The target is an OsmC family peroxiredoxin from Chloroflexota.

Target sequence: MTGTFGGALEARGIPAGDGYLFSESVGELEKDNGTLVIKRVNVKYTLNVSAELQAEKEAAIQRAFDLHPGSCPVYKTVQTSIDISKELEIVET

Starting minibinder sequence: SDIYRLRFINRGNRVRLWIRDADDADDEELLLEASASNLRAYVRRVMRIVRRFRMSPAVLAYLLGQVLGPDQQATVEDDDGRLTVTVTRLRHQ

The predicted pose of the binder on its target:
Amino acid sequence: MTGTFGGALEARGIPAGDGYLFSESVGELEKDNGTLVIKRVNVKYTLNVSAELQAEKEAAIQRAFDLHPGSCPVYKTVQTSIDISKELEIVET
Amino acid sequence: SDIYRLRFINRGNRVRLWIRDADDADDEELLLEASASNLRAYVRRVMRIVRRFRMSPAVLAYLLGQVLGPDQQATVEDDDGRLTVTVTRLRHQ
Repeated sequence: MTGTFGGALEARGIPAGDGYLFSESVGELEKDNGTLVIKRVNVKYTLNVSAELQAEKEAAIQRAFDLHPGSCPVYKTVQTSIDISKELEIVET
Repeated sequence: SDIYRLRFINRGNRVRLWIRDADDADDEELLLEASASNLRAYVRRVMRIVRRFRMSPAVLAYLLGQVLGPDQQATVEDDDGRLTVTVTRLRHQ
């Protein structure tokens, strides 16, 4: 999902490479008959963006954030078995 | 404890993965630090981790999804406990 979000941002003119987009994903695993099964994932994104670009592109950033999971084939495969949530923090520079 | 947490941090083309018992925040083990740009090496290391901890194929798919771009898909096959991963590029018409 992080690569998909980065691609969606860059398609909209927002830098997302090294130093701009970061993510932290926490997955909760439970044992089920000796196998660790993943039940929940929370993804927290941090996007470093200039105040000027944030003001200009606020809606585009929100659209990329809202829509990127639907463009990720792996997300579409696992979403019926894993509860996935996401959050975005904007850090103005 | 039967509950564990995987923490995955993506800083562009660098990724880190930790595992911990949910009840013990101080017992966090670093499992992986790698470049996401070398996908073959990343897949091999992730598969080793999944086998070591007896994680489900859904966990593998989740970890692969952390680094795949929007035009890539991973297929996971489980043949009597032997996992095989194939990564393909998706065509857009």

All structures and binding outcomes described here are computed, not measured.

Variant 1 introduces Phe8Leu in the binder's first strand and Arg54His in a loop. The original residues form backbone hydrogen bonds with target Ser25 and Leu36, respectively. This variant is predicted to match the starting design, which remains the running best. Both bonds persist, probably because main-chain pairing depends little on these side chains.

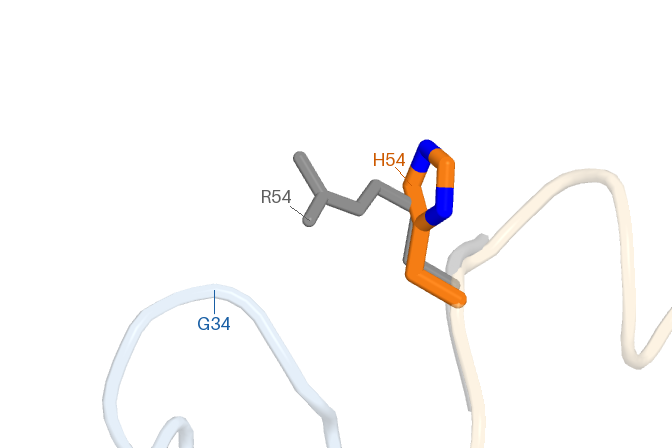
Arg54His is shown near target Gly34, with the old side chain gray, the new one orange and the target blue. Throughout, dashed lines are the polar contacts of just the one model drawn; the text counts only contacts that most of the models share.

Variant 2 combines Phe8Gln with Gln66Glu. Binder Phe8 pairs with the backbone of target Ser25, while Gln66, in the second helix, only grazes target Met1, Thr2, Gly3 and Ser25. The prediction is a gain in affinity, and both changes are carried forward. Gln8 keeps the pairing, and Glu66 packs against target Met1 and hydrogen-bonds to its backbone and to Thr2, although binder Asn10 and Pro70 lose some packing. A carboxylate suits backbone amide and hydroxyl donors, so Glu66 may be responsible, but it is not tested alone.

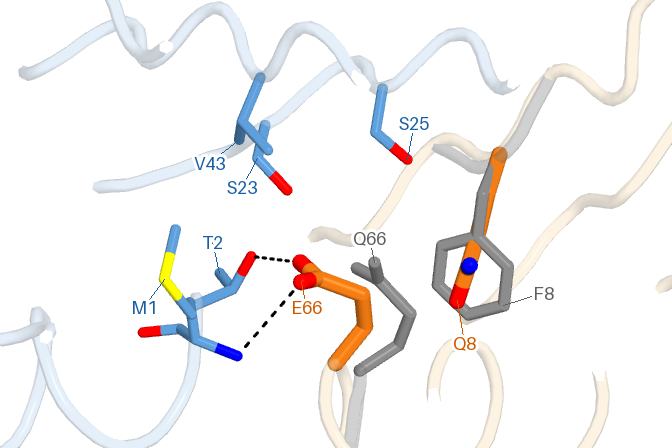
Gln66Glu and Phe8Gln are shown with target Met1, Thr2, Ser23, Ser25 and Val43.

Variant 3 makes Leu6Ile, Gln8Lys and Asn10Thr along the first strand. The old residues pair with the backbones of target Gly27, Ser25 and Ser23, respectively, and Leu6 also packs on target Leu29. In the model, this variant performs worse than the running best. Every pairing survives and Ile6 adds packing on target Gly27, so the contacts do not explain the loss.

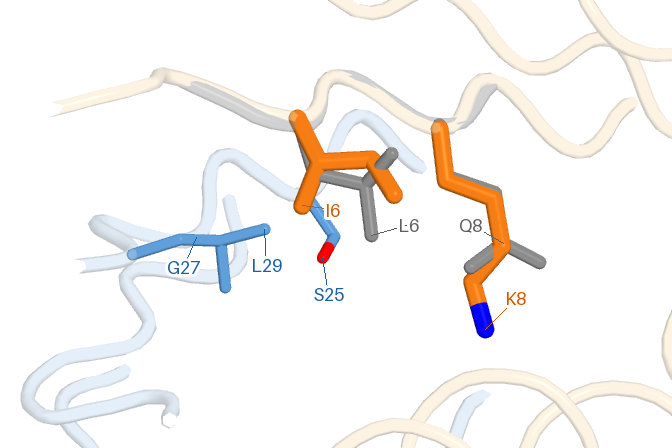
Leu6Ile and Gln8Lys are shown with target Ser25, Gly27 and Leu29.

Variant 4 carries Tyr4Leu, Arg7Tyr and Ser56Ala. Binder Tyr4 pairs with target Leu29 and packs on Leu36. Binder Arg7 lies against target Glu24 and Val26, forming a salt bridge with the glutamate, and loop residue Ser56 pairs with target Leu36 and touches Val37. The variant's predicted hold on the target is looser than that of the running best. Leu4 and Ala56 retain their predecessors' contacts, but Tyr7 keeps only target Val26. Loss of the charge pair is a plausible cause, though the other changes may contribute.

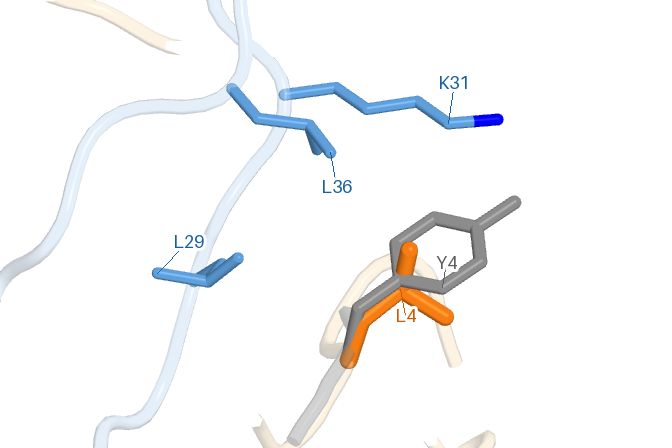
Tyr4Leu is shown with target Leu29, Lys31 and Leu36.

Variant 5 comprises Asn10Gln, Ala58Leu and Gly69Leu. Binder Asn10 pairs with target Ser23, Ala58 in the second helix brushes target Ile38 and Ile82, and Gly69 in a loop skims target Thr4. The variant is expected to bind about as well as the running best and is not retained. Gln10 adds packing on target Thr2, Leu58 packs on target Ile38, Val78 and Ile82, and Leu69 has no stable contact. The added packing may be worth little, or Leu69 may offset it.

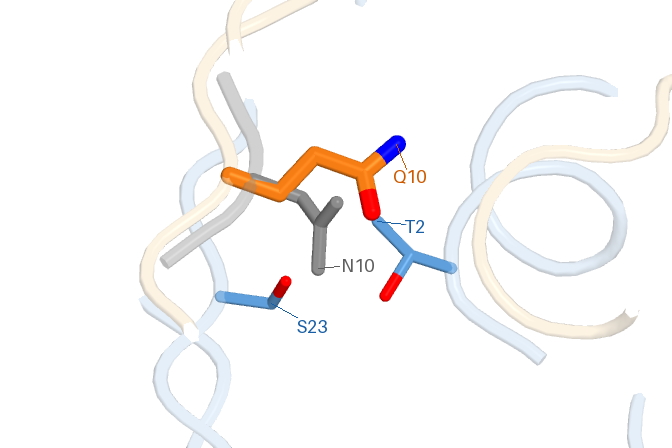
Asn10Gln is shown with target Thr2 and Ser23.

Variant 6 introduces Leu6Phe and Ile9Leu. Binder Leu6 pairs with target Gly27 and packs on Leu29, while Ile9 rests on target Glu24. In the calculation, it performs like the running best, which stands. Phe6 adds packing on target Gly27 and Ile38, and Leu9 stays on Glu24, but binder Arg5 loses target Val26. The site apparently accommodates a ring without clearly rewarding it.

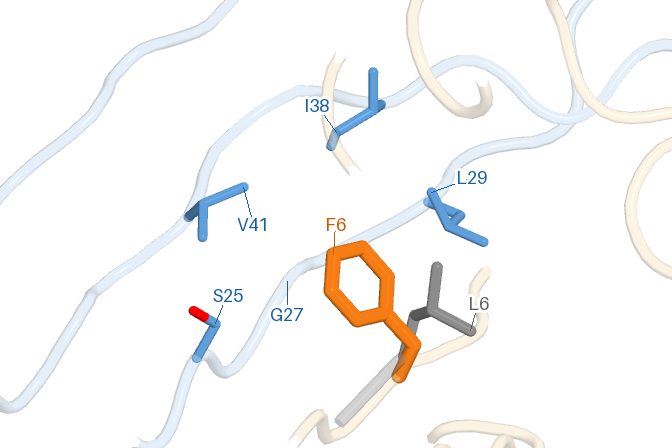
Leu6Phe is shown with target Ser25, Gly27, Leu29, Ile38 and Val41.

Variant 7 makes the loop changes Asp2Gln and Met55Phe. Binder Asp2 pairs with and packs on target Lys31, and Met55 packs on target Leu36. The variant is predicted to equal the running best and is set aside. Gln2 preserves the contacts, suggesting that a negative charge is dispensable here. Phe55 reaches both target Leu29 and Leu36, a suitable hydrophobic match that brings no evident advantage.

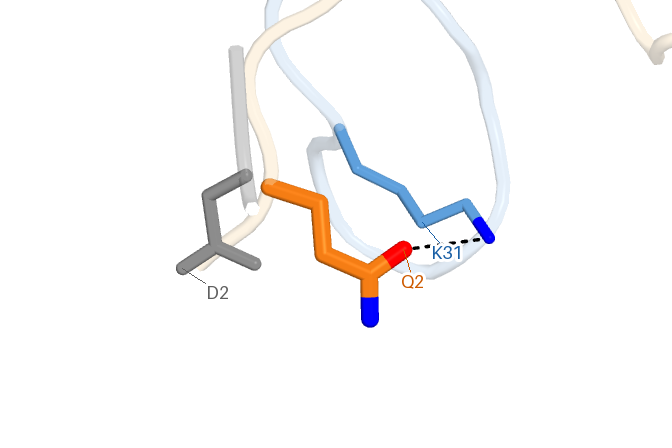
Asp2Gln is shown with target Lys31.

Variant 8 combines Ile9Val, Asn10Gln and Tyr62Trp. Binder Ile9 touches target Glu24, and Asn10 pairs with target Ser23. Binder Tyr62, in the second helix, hydrogen-bonds to target Ser25 and packs on Ile38 and Val41. The computed outcome is a gain in affinity, and all three changes enter the running best. Val9 keeps its contact, Gln10 again reaches target Thr2, and binder Arg11 gains a salt bridge to target Asp18. Trp62 gives up the hydrogen bond but covers target Ser25, Gly27, Ile38 and Val41. The broad indole plausibly fills space over the glycine, which has no side chain, although its contribution is not isolated.

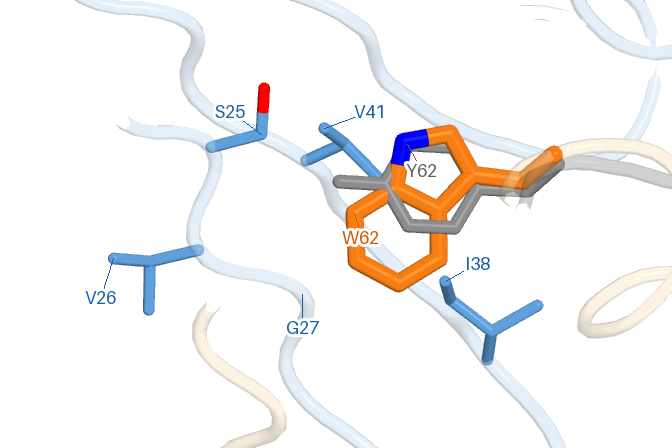
Tyr62Trp is shown with target Ser25, Val26, Gly27, Ile38 and Val41.

Variant 9 carries Arg54Leu and Val59His. Binder Arg54 hydrogen-bonds to the backbones of target Gly34 and Leu36, and Val59, in the second helix, packs on target Leu29 and Ile38. This variant is predicted to perform far worse than the running best. No reliable bound structure emerges, so the new contacts are unknown. Since histidine is tolerated at binder position 54 in variant 1, the likelier cause is the bulky, polar His59 among aliphatic side chains, but Leu54 cannot be excluded.

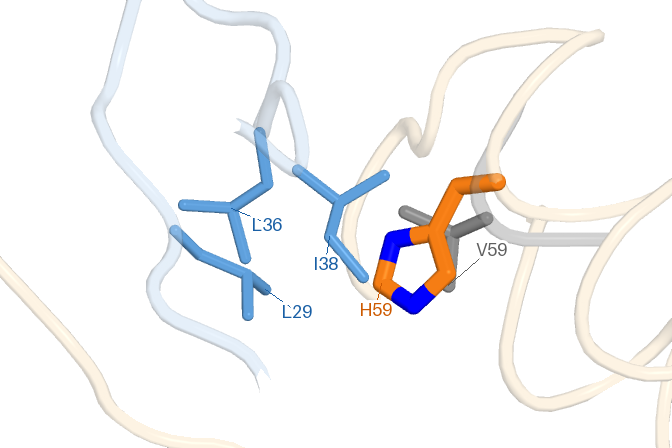
Val59His is shown with target Leu29, Leu36 and Ile38.

Variant 10 introduces Gln10His and Gly69Ala. Binder Gln10 pairs with target Ser23 and packs on Thr2, while Gly69 lightly touches target Gly3. Judged against the running best, its modelled hold is looser. His10 retains the contacts, and Ala69 has no persistent partner. Binder Arg11 loses its salt bridge to target Asp18, and binder Glu66 its backbone bond to target Gly3, so a small local rearrangement may be responsible.

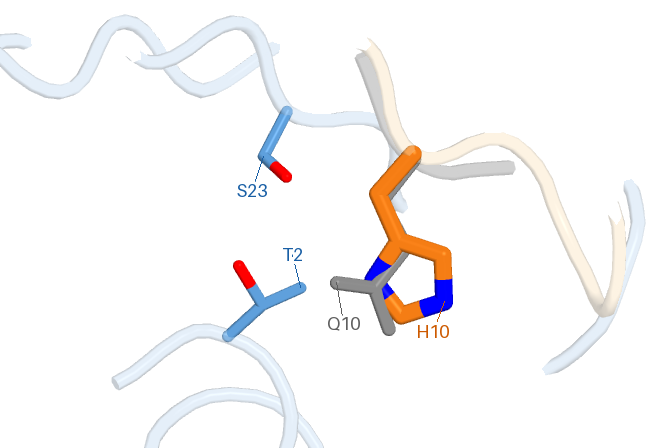
Gln10His is shown with target Thr2 and Ser23.

Variant 11 comprises Ile3Arg and Ala58Leu. Binder Ile3, in the first strand, packs on target Glu28, and Ala58 grazes target Ile38 and Ile82. The variant is predicted to be a stronger binder and becomes the running best. Arg3 only brushes target Leu29 and Glu30, and Leu58 sits loosely by target Ile38, Val78, Ser81 and Ile82. Binder Trp62 gains target Val26, Glu66 trades its bond to target Met1 for one to Ser25, and Arg11 loses its salt bridge. These contacts offer no clear explanation. Arginine may suit the acidic surroundings and leucine the hydrophobic patch, though Leu58 accompanies no gain in variant 5.

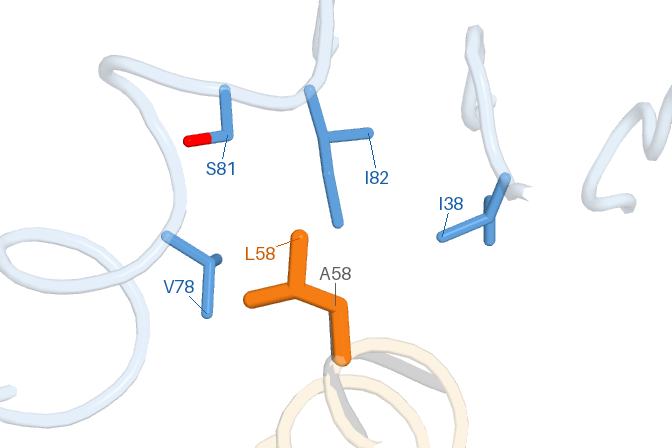
Ala58Leu is shown with target Ile38, Val78, Ser81 and Ile82.

Variant 12 makes Val9Ile, Trp62Tyr and Glu66Met. Binder Val9 touches target Glu24, and Trp62 covers target Ser25, Val26, Gly27, Ile38 and Val41. Binder Glu66 packs on target Met1 and hydrogen-bonds to Thr2, Gly3 and Ser25. In the model, the variant underperforms the running best. Ile9 keeps its contact, while Tyr62 regains the hydrogen bond to target Ser25 but loses Val26 and Gly27. Met66 retains its main-chain bonds and adds packing on target Val43, but lacks the glutamate's side-chain hydrogen bonds. Reduced aromatic coverage, lost polar bonds or both probably account for the decline.

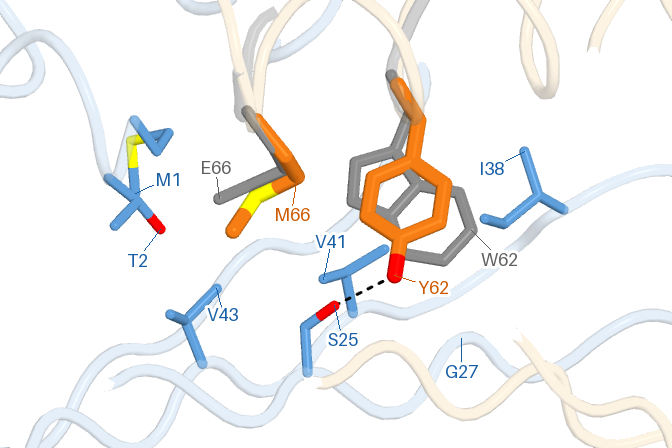
Trp62Tyr and Glu66Met are shown with target Met1, Thr2, Ser25, Gly27, Ile38, Val41 and Val43.

Variant 13 combines Gln8Leu and Ala61Leu. Binder Gln8 pairs with target Ser25, and Ala61, in the second helix, lies just within reach of target Val74 and Val78. It is predicted to match the running best, which is kept. Leu8 maintains the pairing, and Leu61 packs on target Val74, Thr77 and Val78. Contacts lost by binder Glu66 and Pro70 may cancel any benefit.

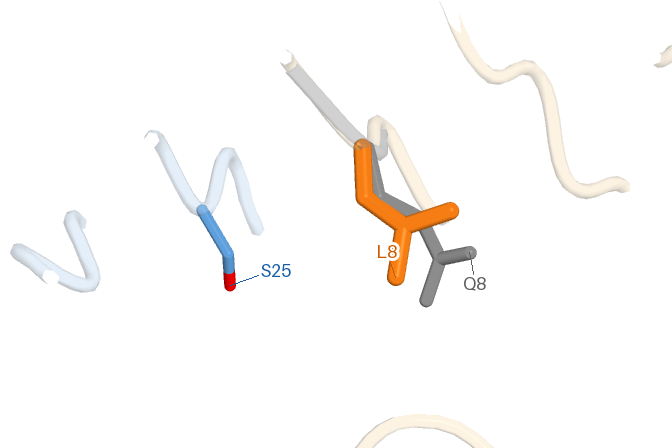
Gln8Leu is shown with target Ser25.

Variant 14 carries Gln8Leu, Leu60Ala and Ala61Leu. Binder Gln8 and Ala61 start with the contacts just described, while their helical companion Leu60 has no lasting target contact. The prediction is no real difference in affinity, and the changes are dropped. Leu8 still pairs, Leu61 packs only on target Val78, and Ala60 stays clear of the target, which probably explains why its smaller size is tolerated.

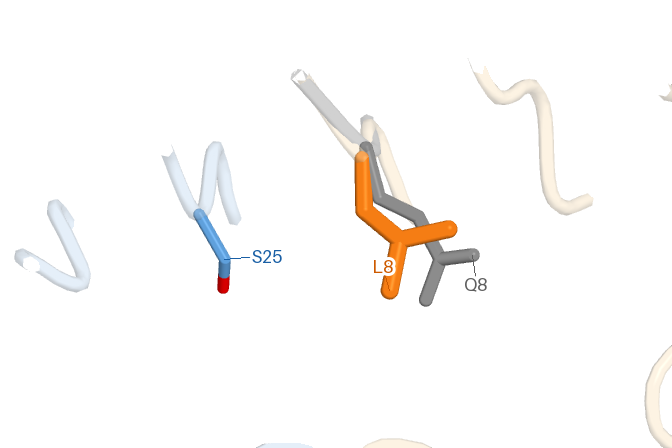
Gln8Leu is shown beside target Ser25.

Variant 15 introduces Ala41Glu in the binder's first helix and Asp78Glu in its fourth strand. Neither original residue touches the target consistently. The variant's computed performance is on par with the running best, which stands. Neither glutamate makes a stable contact, as expected for positions away from the interface.

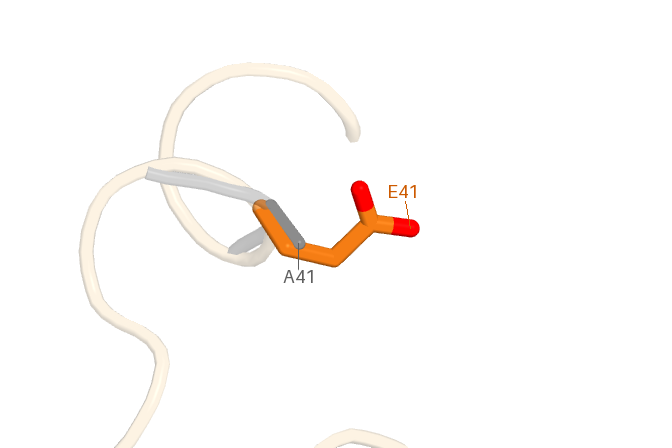
Ala41Glu is shown with no target residue close enough to draw.

Variant 16 comprises Ala61Leu and Thr88Arg. Binder Ala61 grazes target Val74 and Val78, and Thr88, in the fifth strand, has no regular target partner. The predicted hold is neither firmer nor looser than that of the running best. Leu61 packs on both valines, Arg88 stays off the interface, and binder Pro70 loses target Gly7. That loss accompanies every Leu61 variant, suggesting a trade in packing.

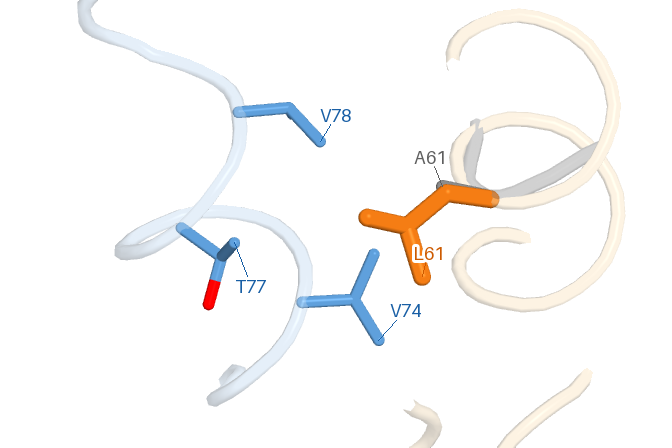
Ala61Leu is shown with target Val74, Thr77 and Val78.

The best design overall is variant 11, which carries Ile3Arg, Phe8Gln, Ile9Val, Asn10Gln, Ala58Leu, Tyr62Trp and Gln66Glu. It has a confidently modelled interface and is predicted to bind far better than the starting design.

Final sequence: SDRYRLRQVQRGNRVRLWIRDADDADDEELLLEASASNLRAYVRRVMRIVRRFRMSPLVLAWLLGEVLGPDQQATVEDDDGRLTVTVTRLRHQ

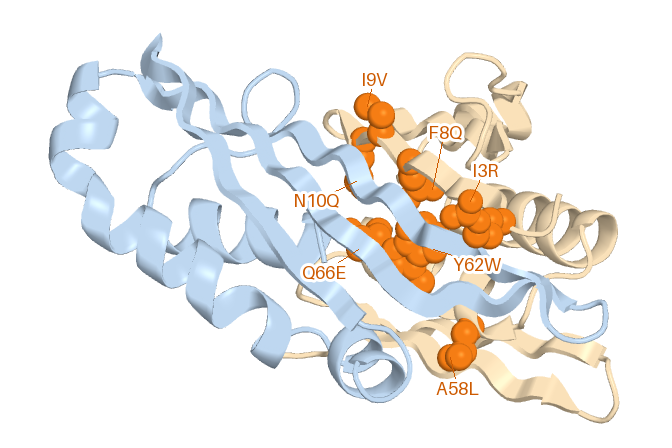
The final complex is shown with the target pale blue, the binder pale orange and side chains that differ from the start as orange spheres.

For this target, the predictions favor a binder whose backbone at positions 2, 4, 6, 8 and 10 pairs with the target strand from Lys31 to Ser23, while positions 54 and 56 bond to target Leu36. Side chains on this framework have some freedom, but the preferred design keeps arginine at binder position 7 opposite target Glu24, and hydrophobic residues at 4, 6, 55 and 59 against target Leu29, Leu36 and Ile38. It places tryptophan at binder position 62 over target Gly27, and glutamate at 66 beside target Thr2 and Ser25. Arg3, Gln10 and Leu58 also belong to favored binders, though these preferences all rest on combined changes.

The predictions argue most strongly against combining a bulky polar residue at binder position 59 with leucine at 54. They also disfavor the variants that remove the Arg7 charge, replace Trp62 and Glu66 together, or carry Ile6/Lys8/Thr10 or His10/Ala69. Added hydrophobic bulk at binder positions 6, 55 and 61, and changes away from the interface, bring no predicted gain in the combinations tried.